Side-chain variants of a minibinder against a GIY-YIG domain protein

The site on this GIY-YIG domain-containing protein, from candidate-phyla bacteria, poses a problem of mixed chemistry. Methionine, leucine and isoleucine side chains lie among lysines and arginines on a helical surface, next to strands that offer backbone hydrogen bonds. A binder has to cover the nonpolar parts while accommodating the charged and polar groups around them.

Target sequence: MYYVYVIKSESGRIYVGRTSDLKRRIEEHQNGKNRTTKRMGKIRLIFYEAFLAKEDSIRRERYFKTNPGKKSLKLILRESIMLQSIIK

Starting minibinder, 77 residues: SREARIAKKMVKAFGGILVKIVEKGLTEKQVRRKSKRETMEFLKGAGDDKKDRKLIKSAARKALPTFLALAKGDIDD

A model of the two together, with the target as the first chain:
Amino acid sequence: MYYVYVIKSESGRIYVGRTSDLKRRIEEHQNGKNRTTKRMGKIRLIFYEAFLAKEDSIRRERYFKTNPGKKSLKLILRESIMLQSIIK
Amino acid sequence: SREARIAKKMVKAFGGILVKIVEKGLTEKQVRRKSKRETMEFLKGAGDDKKDRKLIKSAARKALPTFLALAKGDIDD
């Protein structure tokens, strides 16, 4: 399976990633081992999608990184984003 | 529980602020003002209940950094 995922920091930053090993990748983010996200501090996985075909996951990640895709994510995840901020 | 019910209502209300930030592109000043106004409405509903007021203030404090990050457009790869 190939995953597209969204993590959120306590400071409010959101990051979109792709991986074939979701557990390992989330652990790397949590341990500050990802160069792009290490300054996000403490993060939480708030959303993921799973794809059978790798190319479907690549297109999905690309879409979520466009301006329309970023907007779509924020609207889809409006309560998940607030829940992570407000409820421990 | 009462605590969970208040928190769920605040998540829904603050989700509404998030939508306005995304759709209208609110400035940091507008975000702070809207957050304060929603928080004041919840505090008004709580009256003198110290436990409810503490919960509402804590939730508002925790939500504000997320609102400010969204207003700046912080999504990364």

All structures and outcomes here are computed predictions, untested by experiment.

In the starting model, binder helix 1 lays Val11, Phe14, Leu18, Val19 and Val22 along the target's helical surface. Helix 3 reaches from target Ile86 toward the strands, where the binder's C-terminal loop sits. Each design is compared with the reference, meaning the best design so far, beginning with this one.

1. If p.Thr66Asp is made in helix 3, binding is predicted to weaken, so the starting design remains the reference. Thr66 hydrogen-bonds to target Lys8 and Ser85 and rests against Gly12 and Met82. Aspartate forms a salt bridge with Lys8, keeps Ser85 and Met82, and exchanges Gly12 for Ile81. Elsewhere, binder Leu18 shifts from target Lys74 to Met82, and binder Ile75 leaves target Ile14. The new ion pair probably does not repay the cost of stripping water from a carboxylate beside nonpolar side chains.

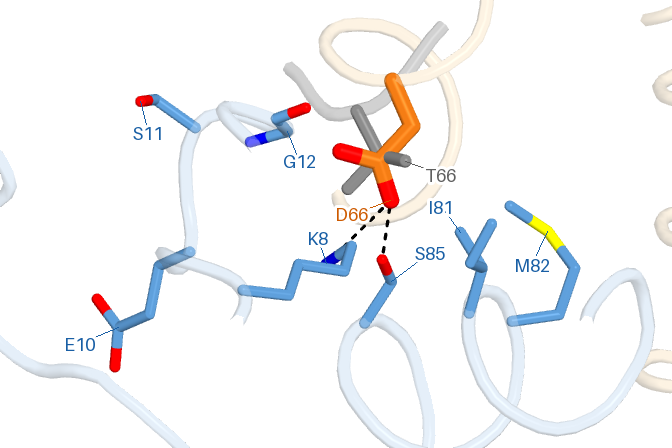
The p.Thr66Asp site, with the old side chain gray, the new one orange and target residues, including Lys8, Met82 and Ser85, blue. Here and below, any dashes link polar atoms that lie close in one sampled model; the text follows the consensus of the predictions, so the two can differ.

2. Should p.Ile75Val be adopted in the C-terminal loop, the target is expected to be held about as tightly, and the reference stands. Ile75 touches target Ile14, Lys70 and Lys74, whereas valine, one carbon smaller, reaches only Ile14 and Lys70. The Lys74 contact from this position appears to contribute little.

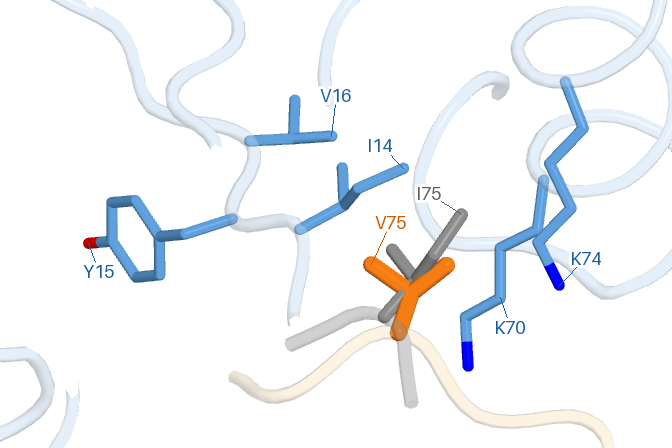
The p.Ile75Val site with target Ile14, Val16, Lys70 and Lys74.

3. The predicted affinity of the p.Lys62His variant comes out behind the reference, and lysine stays. From helix 3, Lys62 only grazes target Ser85 and Ile86. Histidine settles against target Lys88, while the neighbouring binder Ala63 loses target Ile86. A short, rigid ring may suit this edge less well than a flexible chain, trading a hydrophobic contact for a peripheral one.

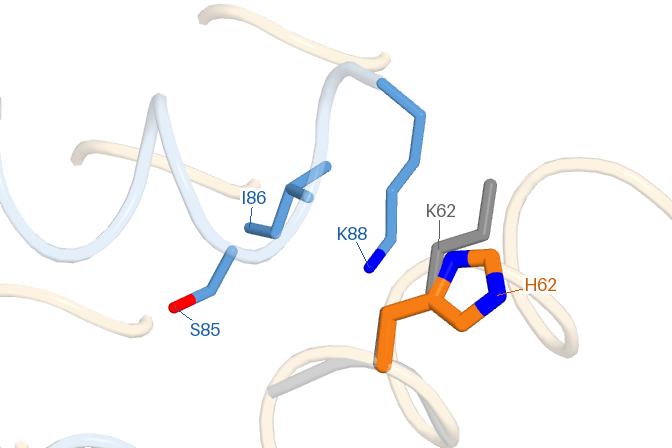
The p.Lys62His site with target Ser85, Ile86 and Lys88.

4. With p.Ala63Met in helix 3, modelled binding rises, and this design becomes the reference. Alanine touches only target Ile86, while methionine spans both Ile86 and Met82. Its flexible, nonpolar chain plausibly fills space that a methyl group leaves empty. The gain comes even though binder Phe14 and Ala59 slip from target Ile86 and binder Ala7 leaves target Ile87, which suggests that the quality of the packing matters more than its spread.

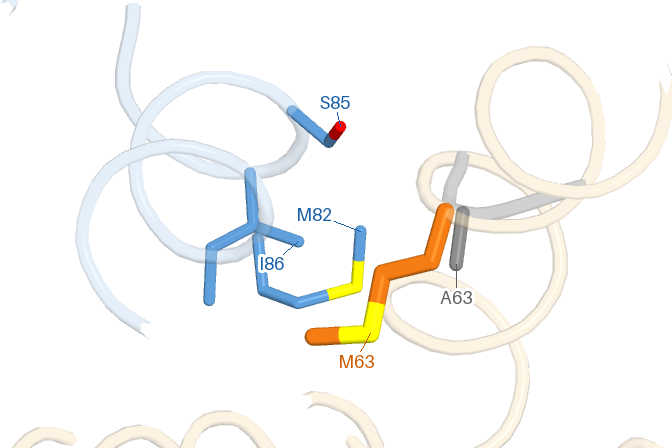
The p.Ala63Met site with target Met82, Ser85 and Ile86.

5. For p.Asp74Leu in the loop, the prediction is much weaker binding, and aspartate is retained. Asp74 makes only glancing contact with target Arg13, yet the leucine variant cannot be placed reliably on the target. The contacts do not explain so large an effect. Aspartate may help shape the loop, or its charge may complement this basic part of the target.

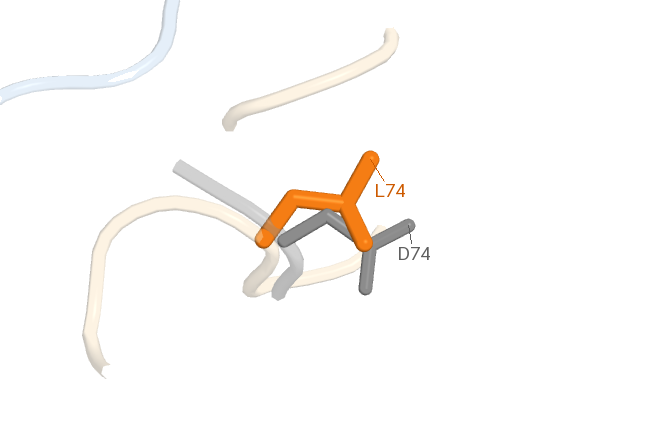
The p.Asp74Leu site, with no target residue close enough to be drawn.

6. If p.Ala59Phe is introduced in helix 3, binding is expected to suffer, so the reference keeps alanine. Ala59 hardly reaches target Ile86, and phenylalanine packs against it with no other contact changing. That looks helpful, and the contacts offer no reason for the decline. Perhaps the ring is strained or remains largely exposed to solvent.

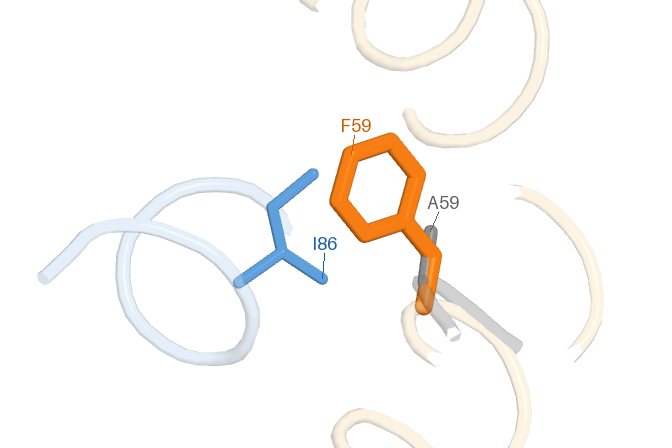
The p.Ala59Phe site with target Ile86.

7. Should helix 1 carry p.Val22Ile, the computed grip on the target stays about the same, and valine remains. Both side chains lie against target Lys71, Lys74 and Leu75. Either branched residue can presumably cover the leucine and the hydrocarbon stems of the lysines, and the extra carbon finds no new partner.

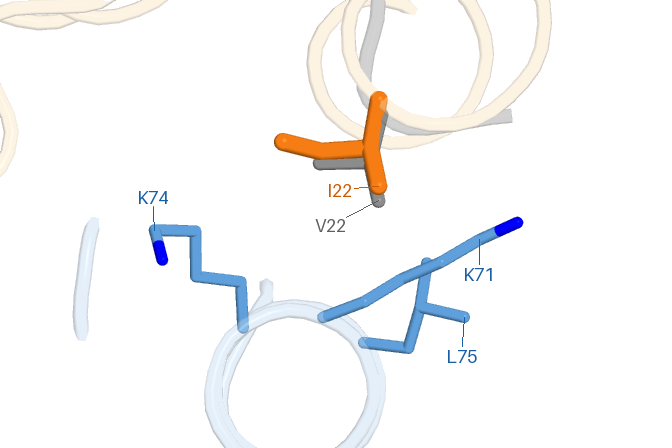
The p.Val22Ile site with target Lys71, Lys74 and Leu75.

8. The modelled affinity of the p.Phe67Trp variant falls far behind the reference, and the mutation is set aside. Phe67, on helix 3, rests against target Met82. With tryptophan there is no dependable model of the complex, so new contacts cannot be assigned. A reasonable inference is that the indole is too large for the space beside Met82, or for the binder's own packing.

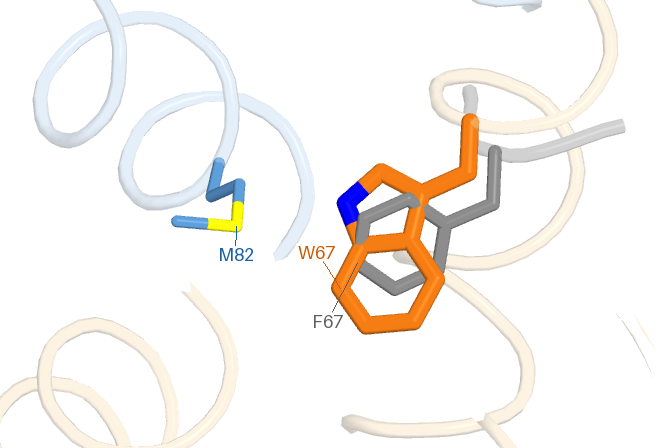
The p.Phe67Trp site with target Met82.

9. With p.Asp74Tyr in the loop, predicted binding drops sharply, leaving the reference unchanged. Aspartate's slight contact with target Arg13 gives way to a complex of uncertain arrangement. Tyrosine can hydrogen-bond, but it fares like leucine, which points toward a need for aspartate's small size or charge.

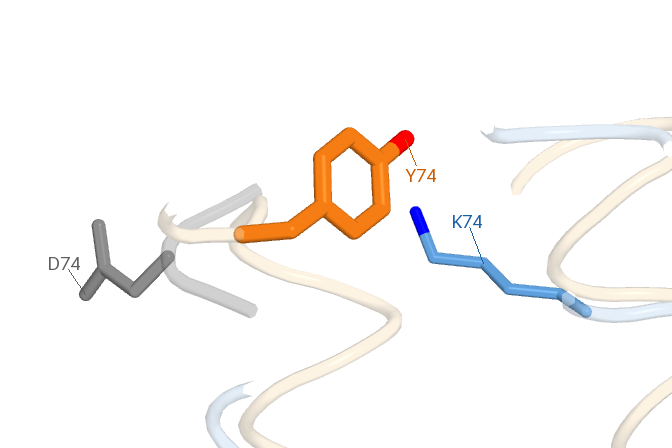
The p.Asp74Tyr site with target Lys74.

10. For p.Phe67Tyr, the computed result is a large loss of binding, and the design is not carried forward. Only a hydroxyl is added to the ring that meets target Met82, yet the binder no longer has a well-defined position on the target. Together with tryptophan, this suggests a confined, nonpolar space that tolerates neither extra bulk nor an unpartnered polar group.

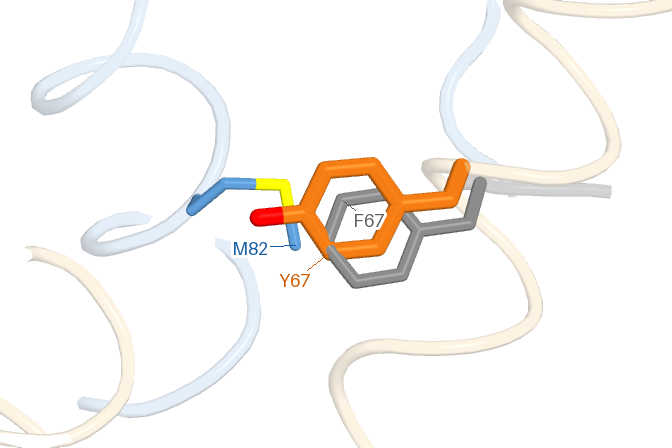
The p.Phe67Tyr site with target Met82.

11. If p.Leu70Phe and p.Asp76Phe are made together, binding is predicted to improve, and both join Met63 in the reference. On helix 3, Leu70 touches target Lys74, and Phe70 adds Ile14 and Ile81. In the preceding reference, loop residue Asp76 leans on target Lys70 and forms a salt bridge with Lys74. Phe76 gives up that ion pair but packs against both lysines and against target Ile14 and Val16. Binder Leu18 loses target Lys74. The rings seem to bury nonpolar surface between the target's helix and strand, although this design cannot divide the credit between them.

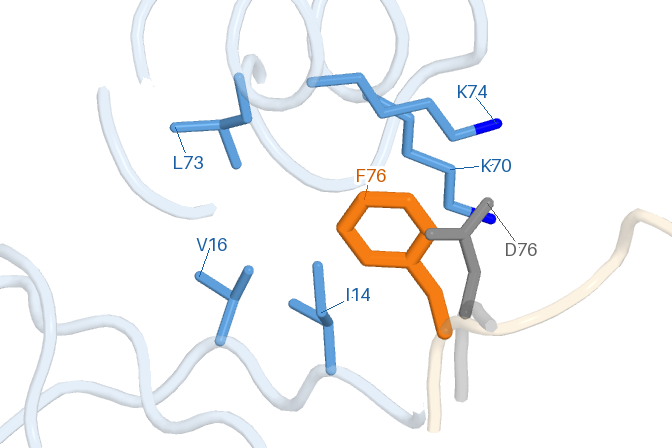
The p.Asp76Phe site with target Ile14, Val16, Lys70, Leu73 and Lys74.

12. Should p.Phe67Leu be adopted, the target is expected to be held more tightly, and this design becomes the reference. Leucine keeps the contact that phenylalanine makes with target Met82, while binder Ala69 leaves target Gly12 and binder Ile75 leaves target Lys74. No added contact explains the gain. A smaller nonpolar side chain may let helix 3 seat more comfortably, which would agree with the results for tryptophan and tyrosine.

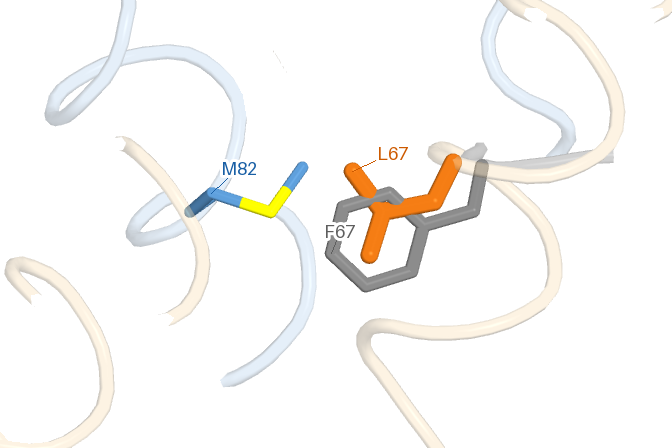
The p.Phe67Leu site with target Met82.

13. The computed affinity of the variant combining p.Met63Tyr and p.Phe76Asp comes out far behind the reference, and neither is kept. Tyr63 retains methionine's contacts with target Met82 and Ile86 and adds Ser85. Asp76 makes a salt bridge to target Lys70 in place of the ring's packing on Ile14, Val16, Lys70 and Lys74. Binder Ile75 picks up target Gly12 and Arg13, and binder Val11 loses target Ile86. Uncovering the nonpolar patch is a likely cost, but crowding by tyrosine could also contribute.

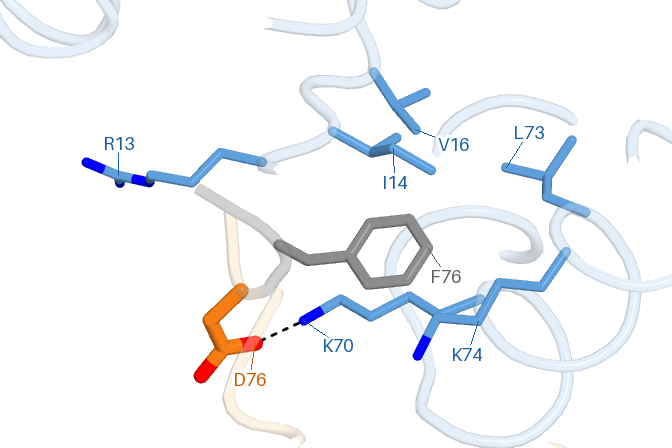
The p.Phe76Asp site with target Arg13, Ile14, Val16, Lys70 and Lys74.

14. With p.Asp74Trp, modelled binding falls steeply, and aspartate stays. In the current reference, Asp74 has a backbone hydrogen bond with target Arg13, a residue that tryptophan merely brushes. Leucine, tyrosine and tryptophan are all larger and uncharged, so their shared outcome may reflect a distorted loop, lost electrostatic attraction, or both.

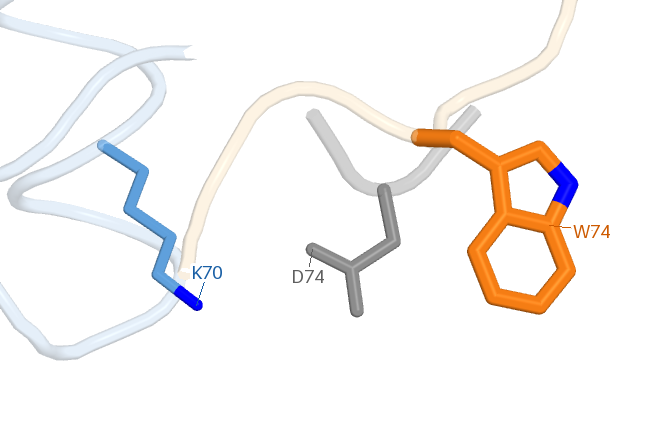
The p.Asp74Trp site with target Lys70.

15. For p.Ala59Met with p.Leu67Pro, both in helix 3, the prediction is much weaker binding, and the reference stands. Met59 packs against target Ile86, which alanine scarcely reaches, and Pro67 touches target Met82 as leucine does. Binder Leu18 gains target Met82, while binder Lys62 loses target Ile86. These changes are modest for such a decline. Proline lacks the amide hydrogen that a helix needs and probably distorts this one, but its effect is not isolated, and a larger residue at position 59 is also unfavorable in design 6.

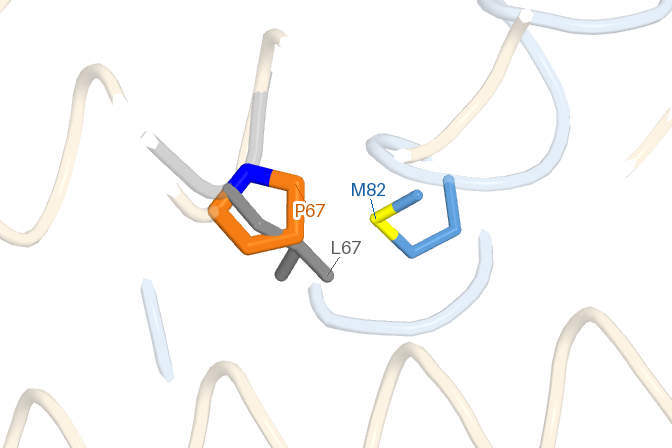
The p.Leu67Pro site with target Met82.

16. If p.Lys62Glu and p.Phe76Glu are combined, binding is predicted to be severely compromised, and both are left out. Lys62 now packs against target Ile86, whereas glutamate only skims Ser85 and Ile86. Glu76 finds no lasting partner to replace the ring's contacts with target Ile14, Val16, Lys70 and Lys74. Binder Ile75 and Asp77 also lose their backbone hydrogen bonds to target Ile14, and Asp77 loses its salt bridge to target Arg13. The two mutations cannot be separated here, but added negative charge does not appear sufficient to hold a basic surface.

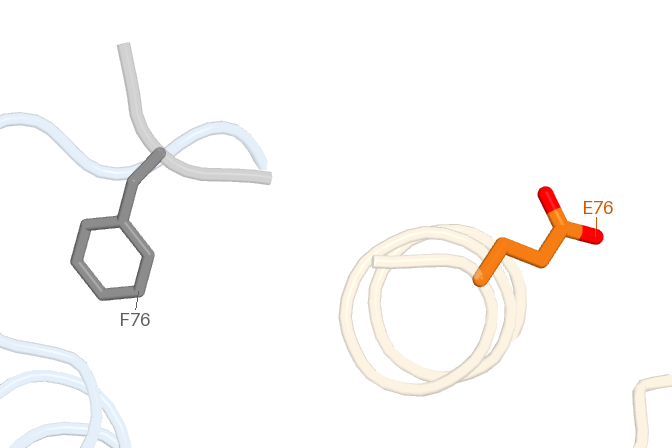
The p.Phe76Glu site, with the old binder laid onto the new pose and no target residue close enough to be drawn.

17. Should p.Phe76Ala be made alone, the target is expected to be held far more weakly, so phenylalanine remains. Alanine touches only target Arg13, abandoning Ile14, Val16, Lys70 and Lys74. Binder Ile75 and Asp77 again lose their backbone pairing with target Ile14, and Asp77 moves its salt bridge from target Arg13 to Lys70. This design isolates position 76 without introducing a charge, and suggests that the ring both covers the patch and holds its neighbours in register with the strand.

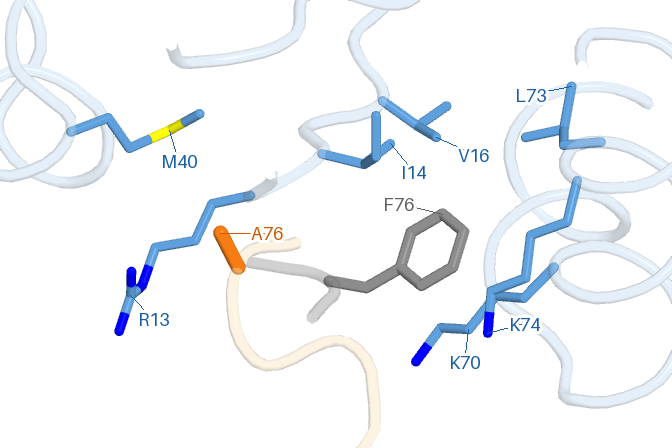
The p.Phe76Ala site with target Arg13, Ile14, Val16, Lys70 and Lys74.

The best of the series is design 12, which carries p.Ala63Met, p.Phe67Leu, p.Leu70Phe and p.Asp76Phe. It is predicted to bind far better than the start, and its interface is modelled with confidence.

Final sequence: SREARIAKKMVKAFGGILVKIVEKGLTEKQVRRKSKRETMEFLKGAGDDKKDRKLIKSAARKMLPTLLAFAKGDIFD

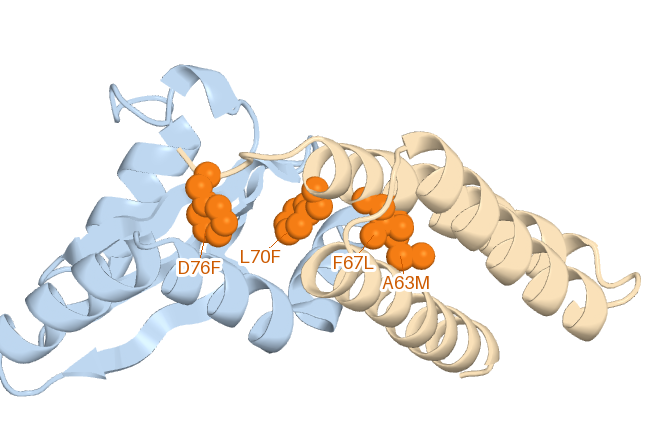
The whole final complex, with the target pale blue, the binder pale orange and the side chains that differ from the start as orange spheres.

Against this target, the predictions favor a closely fitted nonpolar face joined to an anchored loop. On binder helix 1, Val11, Phe14, Leu18, Val19 and Val22 cover the target from Lys71 to Ile86. Only position 22 is varied there, and isoleucine serves about equally well. On helix 3, the preferred set is a flexible Met63 across target Met82 and Ile86, a compact Leu67 against Met82, and a neutral Thr66 that hydrogen-bonds to target Lys8 and Ser85. Binder Phe70 covers target Lys74 and Ile81, though its separate contribution is unknown.

In the loop, the models favor a large nonpolar side chain, Phe76, over target Ile14 and Val16 and the adjacent lysines. Around it, binder Ile75 and Asp77 pair with the target strand, and Asp74 and Asp77 engage target Arg13. The predictions argue against bulky, uncharged residues at binder position 74, tyrosine or tryptophan at 67, aspartate at 66, histidine at 62, phenylalanine at 59 and alanine at 76. Acidic residues at 76 and proline at 67 also look best avoided, although that evidence comes only from paired mutations.